# A nanobody against the Listeria head-tail adaptor protein

The binder covers a surface of the Listeria head-tail adaptor protein made mostly of strands and loops, where hydrophobic side chains lie among lysines and acidic residues.

Target sequence: MQKVNHDYFNDGVLYYGALKTVRDDNRKRSEDVFIEQGKLFYQEMSVREQDYMLVNAIGGNLTLKIKTPYRKEAQVYQKVKIGTDIYDVITIDPDRNIRLFWYLEKSGDDNE

Starting nanobody sequence: EVQLVESGGGVVQPGGSLRLSCAASGFTLSKHSTYWYRQAAGIERELIARILSSGLTIYVDSVKGRFTISRDNSENTMYLQMNSLRAEDTGLYYCAKDLSSQNLGTVSLIWGQGTLVTVSS

Modelled complex:
């Protein structure tokens, strides 16, 4: 009998999505809400020194590293939402199409 | 009041270059994620490039290696250097800034009016 090693994705659900023009009505400013394109269970990963060094070398600011099940179509999107926290996607490592590691940077806020 | 004004569009032959400008007012450009979008006739706007508040630049595959985002913080202006232009790059180019609300978990965009790029022989 073979043993199966399993990834666990027990920390919750993320939503990934795109920024789209939703409307140009007569309101003062059009609110293009986060357009959810899908969701995945995730697990938060410890950031290793190597992860920090790699992301900083390309000019990013790594604030969260997570893993999810593999989903090919998720890799084109710009934003991830977890609860009310919104992140920019720095890069995604598909780990030989077994799972996705997501390297995220906290999005700016107008209150800054 | 937050404003974005694009400029630098024009007519250019295939293989040519253009540099687009996005002048920002009412906010500090380098503190926010900002974007370049383009729209060809009859197609939805597509994101082509972004620069994060950290300064990281990210491109879609169709422009990677040909287009470069940069910022001039003293002029509060973002640029898009477009090289090796192709006919399919023809379209209206917009810069955009997100309005993220961490308390509401929402994202919306503010755009400029756009600047037209025509690549034709």

All structures and binding outcomes here are predictions from a modeled interface, not measurements. Numbering runs sequentially along each chain, not by an antibody scheme, and residues belong to the binder unless marked as the target's. Each variant is compared with the parent sequence, the best design up to that point.

## The CDR3 loop

What does L99N/S100E do in CDR3?

Result: The variant is predicted to bind more weakly and is set aside. L99 and S100 only graze target D110 and S107, respectively, and neither replacement can be placed reliably. A glutamate may be unwelcome beside this acidic loop, but the two effects cannot be separated.

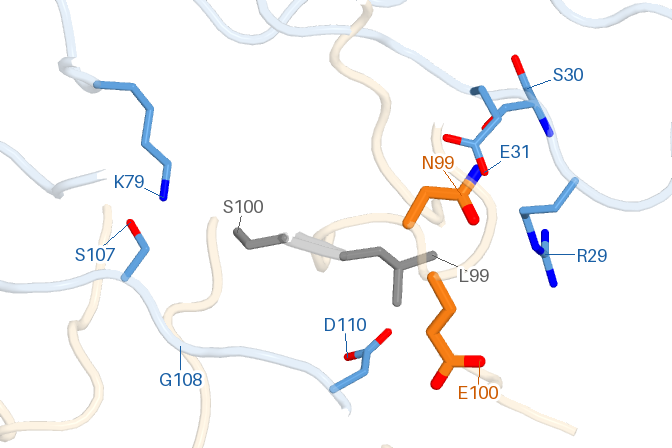
L99N/S100E is laid onto the parent's pose near target S107 and D110, with old side chains gray, new ones orange and target residues blue. Throughout, dashed lines are the polar contacts of just the one model drawn; some don't hold up in repeat predictions, and the text doesn't count them.

How does L104T, further along CDR3, fare?

Result: It is expected to be a much stronger binder and becomes the parent sequence. L104 has no stable contact, and T104 just brushes target T84, which explains little. The pose shifts, however: framework E44 gains a hydrogen bond to target T21, and R50 trades the backbone of target V89 for that of Y77. The benefit may come from this reseating.

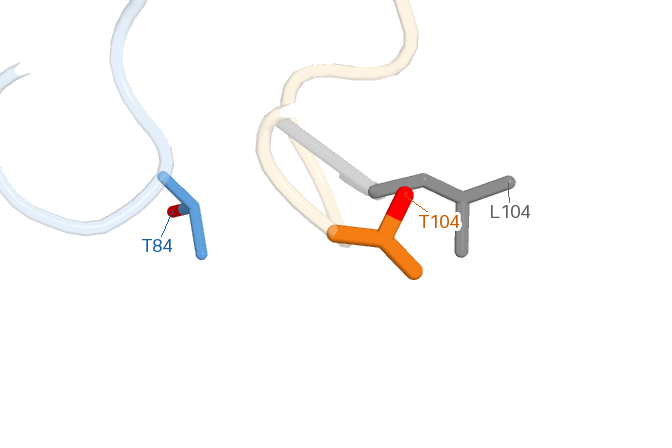
L104T is shown beside target T84.

What follows from G105N next door?

Result: Predicted binding is much weaker, so glycine stays. The G105 backbone hydrogen-bonds to target K81, whereas the asparagine's placement is uncertain. The loop may need a shape that glycine adopts most easily.

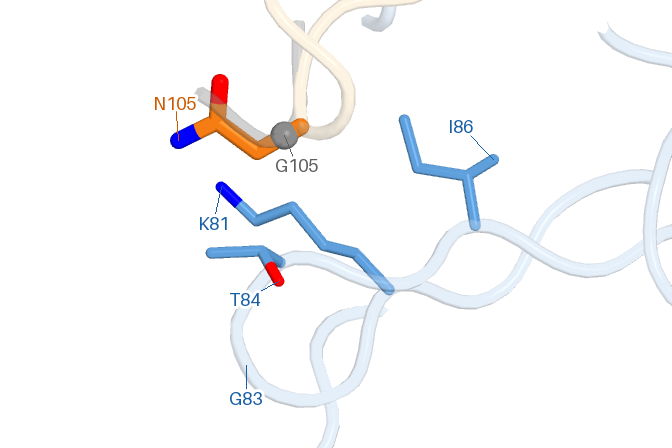
G105N is shown with target K81, G83, T84 and I86.

What happens with L109N, near the end of CDR3?

Result: This variant is predicted to bind far more weakly and is dropped. L109 rests against target V33 and pairs with the backbone of target S30. In a shifted pose, N109 instead meets target L19 and D32, and E44 loses target T21. A polar amide probably suits the hydrophobic patch at target L19 and V33 poorly.

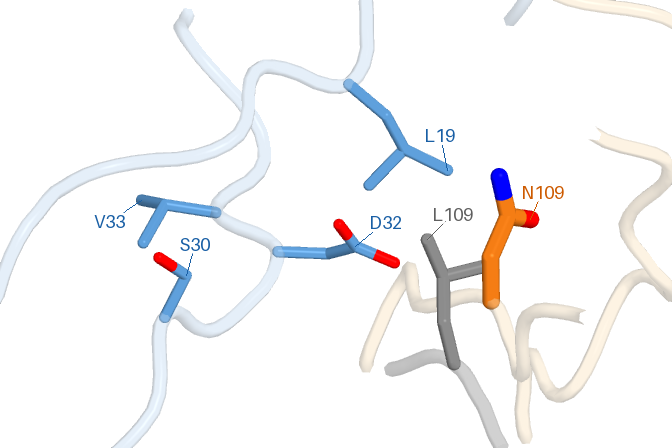
L109N is shown with target L19, S30, D32 and V33.

## The target's acidic tail and the surrounding contacts

What is the effect of L56A/S100V, spanning CDR2 and CDR3?

Result: The pair is predicted to bind more tightly and is carried forward. L56 lies against target I90, while the smaller A56 forms a backbone hydrogen bond with target G59. V100 keeps the serine's contact with target I86, adds target S107 and bonds through its backbone to target D110. Valine plausibly suits the neighboring isoleucine, though neither substitution can be credited alone.

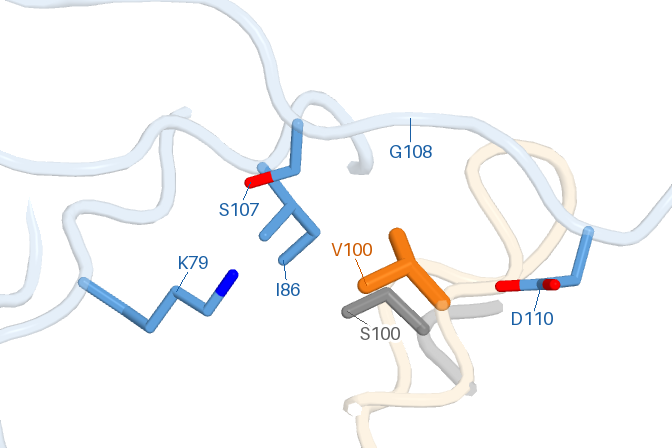
S100V is shown with target I86, S107 and D110.

How does L99F in CDR3 compare?

Result: A stronger binder is expected, and F99 joins the parent sequence. Both side chains lie against target D110. Elsewhere, R50 and I58 gain contact with target V76, and T106 with target D32, so the benefit may be indirect.

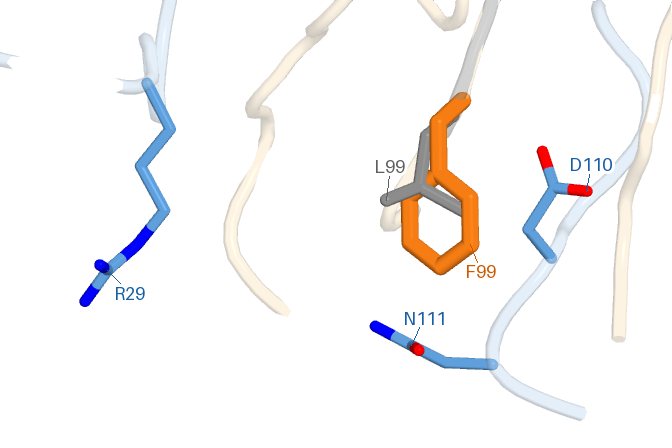
L99F is shown with target R29, D110 and N111.

What about H32F in CDR1?

Result: It is predicted to bind more weakly, and histidine stays. F32 presses on target G108 and D110, which H32 only skims, while R50 loses its bond to target V76. A nonpolar ring may be a poorer neighbor for this part of the acidic tail.

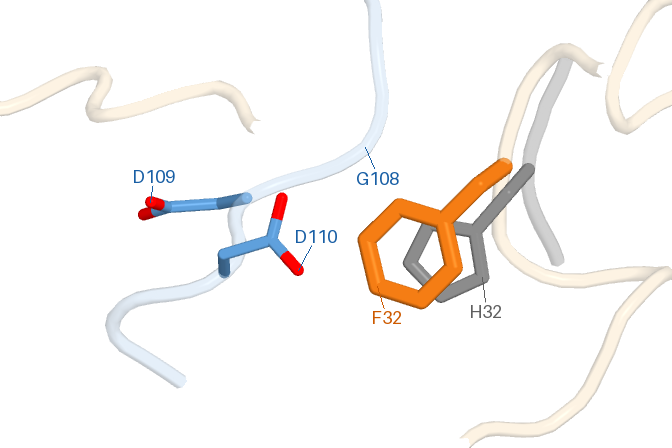
H32F is shown with target G108, D109 and D110.

What does K97N/S108H do at the two ends of CDR3?

Result: The variant is expected to be a weaker binder and is not kept. K97 forms a salt bridge with target D110, which neutral N97 cannot replace. Position 108 stays in light contact around target E31 and V33. The lost charge pair is a likely cause, but it is not tested alone.

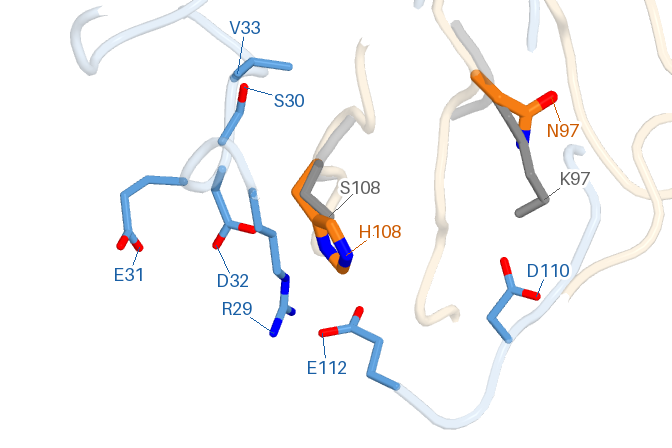
K97N/S108H is shown with target E31, D32, V33 and D110.

## The target's strands and bordering loops

How does S33Y/G105S, in CDR1 and CDR3, fare?

Result: Much weaker binding is predicted, so the parent sequence stands. S33 hydrogen-bonds to target D88 and the G105 backbone to target K81, but neither new residue has a dependable modeled position. Tyrosine may crowd the site, serine may strain the loop, or both.

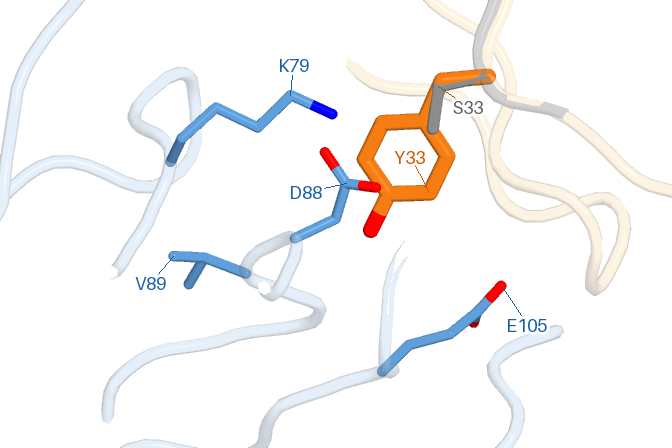
S33Y is laid onto the parent's pose near target K79, D88, V89 and E105.

What comes of I58L in CDR2?

Result: Predicted binding is about the same, and I58 is retained. Both isomers lie against target V76, suggesting that this hydrophobic contact tolerates either shape.

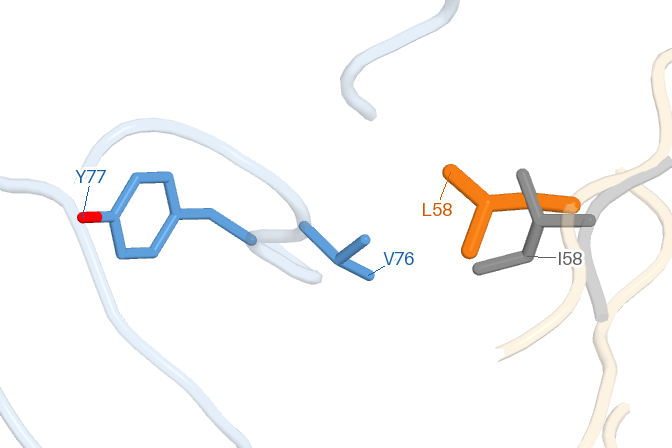
I58L is shown with target V76 and Y77.

What does G105E do in CDR3?

Result: It is expected to be a weaker binder and is dropped. The new glutamate keeps the backbone bond to target K81 and adds contact with target T84, but R50 and I58 lose target V76. Accommodating a side chain here may disturb the fit elsewhere.

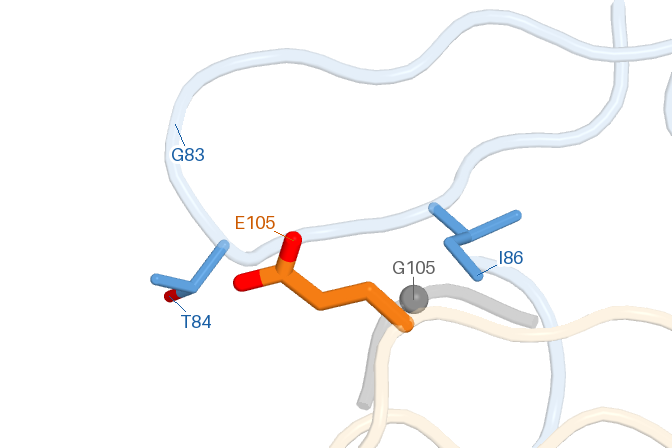
G105E is shown with target G83, T84 and I86.

How does F99K compare with the parent sequence?

Result: Predicted binding is essentially unchanged, so F99 remains. Lysine lies against target D110 as phenylalanine does, with no modeled salt bridge. An aromatic ring therefore seems unnecessary, and a long side chain may be enough.

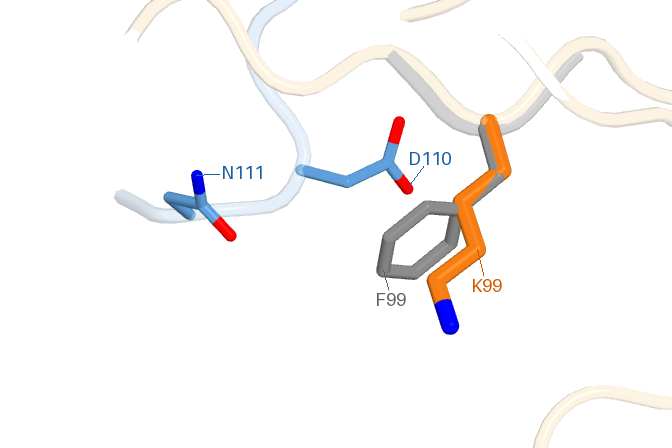
F99K is shown with target D110 and N111.

What does G105N do in the present parent sequence?

Result: It is again predicted to bind more weakly and is not kept. This time N105 holds the backbone bond to target K81 and adds a hydrogen bond to the backbone of target G83. However, S101 and Q102 lose bonds to target N111 and T84, respectively, consistent with a distorted loop.

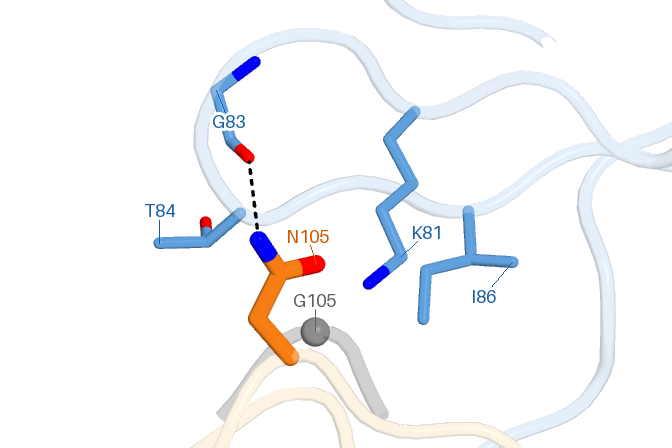
G105N is shown near target K81, G83, T84 and I86.

What is the effect of S53A in CDR2?

Result: The variant is expected to bind about as well, and serine stays. Either residue only brushes target E105, so the hydroxyl appears to contribute little in this parent sequence.

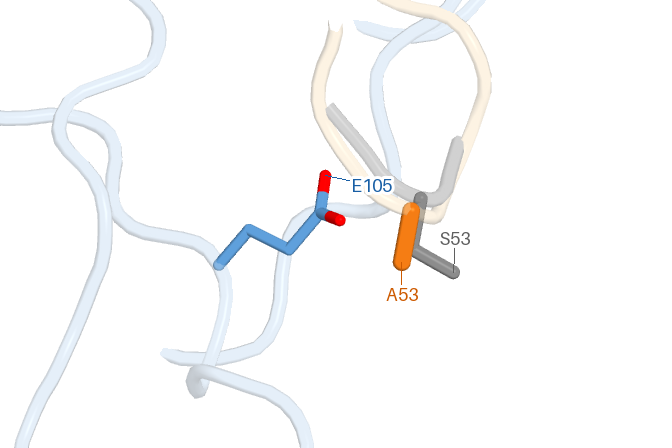
S53A is shown beside target E105.

How does Q102L in CDR3 fare?

Result: It is predicted to bind more weakly and is set aside. The Q102 side chain hydrogen-bonds to the backbone of target I86 and S107. Leucine still packs against target I86 and D109 and keeps its own backbone bonds, but it lacks the amide, which probably explains the loss.

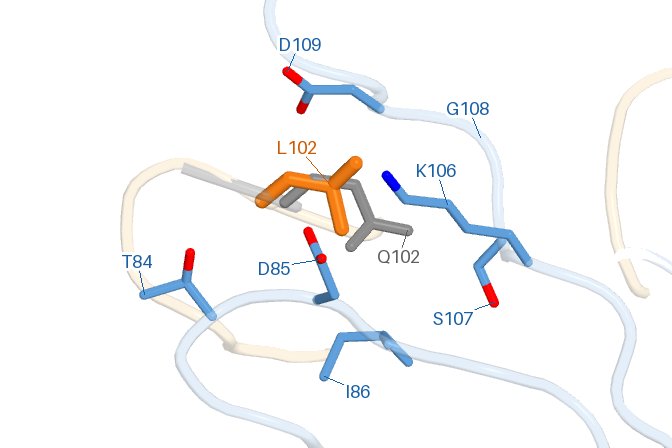
Q102L is shown with target T84, I86, S107 and D109.

What happens with Y35D in CDR1?

Result: No clear change in binding is predicted, and Y35 is retained. The tyrosine lightly touches target L19, K79 and D88, while aspartate makes no lasting contact. There seems to be little to lose here.

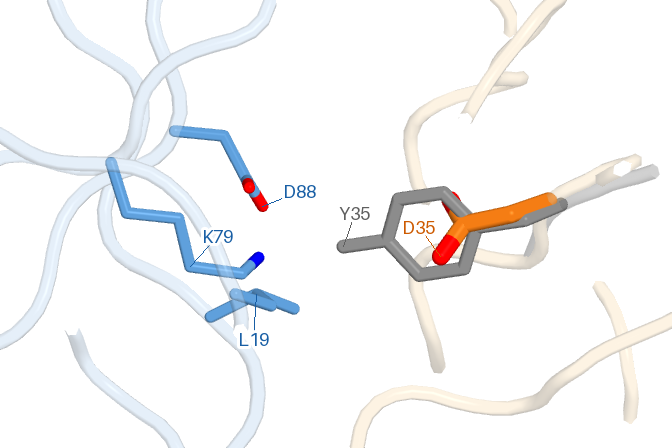
Y35D is shown with target L19, K79 and D88.

What does R50E do in CDR2?

Result: A weaker binder is expected, so arginine stays. R50 donates hydrogen bonds to the backbone of target V76 and V89. Glutamate cannot, and it brings a negative charge close to target D88. Both changes probably count against it.

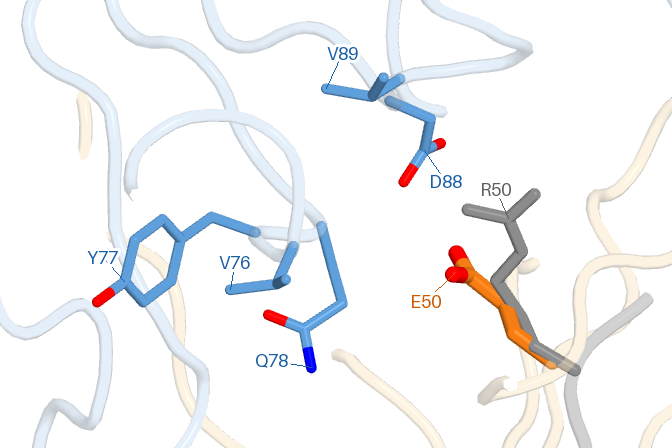
R50E is shown with target V76, D88 and V89.

## The interface as a whole

The best design carries L56A/L99F/S100V/L104T. It is predicted to bind much more tightly than the starting nanobody, and its interface is modeled with confidence.

Final sequence: EVQLVESGGGVVQPGGSLRLSCAASGFTLSKHSTYWYRQAAGIERELIARILSSGATIYVDSVKGRFTISRDNSENTMYLQMNSLRAEDTGLYYCAKDFVSQNTGTVSLIWGQGTLVTVSS

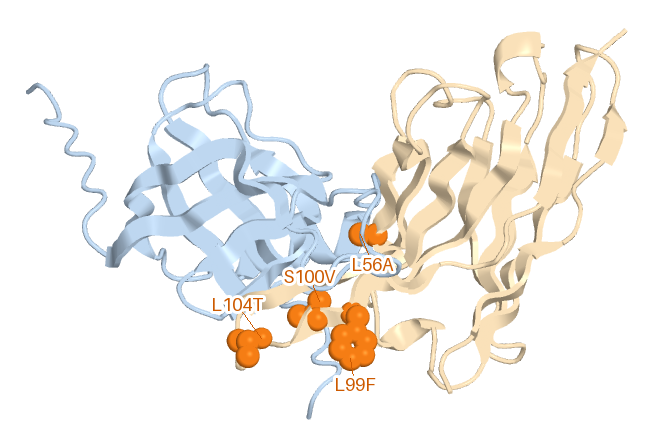
The final complex has the target in pale blue and the binder in pale orange, with the substituted side chains as orange spheres.

The predictions favor a binder whose CDR3 carries much of the interface. Hydrophobic V100, V107 and L109 cover target I86, L19 and V33, while K97 and D98 pair with target D110 and K79. The loop does best with an amide at 102, threonine over leucine at 104, glycine at 105, and phenylalanine or lysine at 99.

Outside CDR3, the favored design has arginine at 50 to reach the target backbone, isoleucine or leucine at 58, and serines at 33 and 54 bonding to target D88 and E105. Alanine at 56 is favored in company with V100. Positions 35 and 53 tolerate the substitutions tried.

The predictions argue against a side chain at 105, an acid at 50, asparagine at 109, and the nonpolar replacements tried at 32 and 102. Paired substitutions also suggest, less firmly, avoiding bulk at 33, an acid at 100 and loss of the positive charge at 97.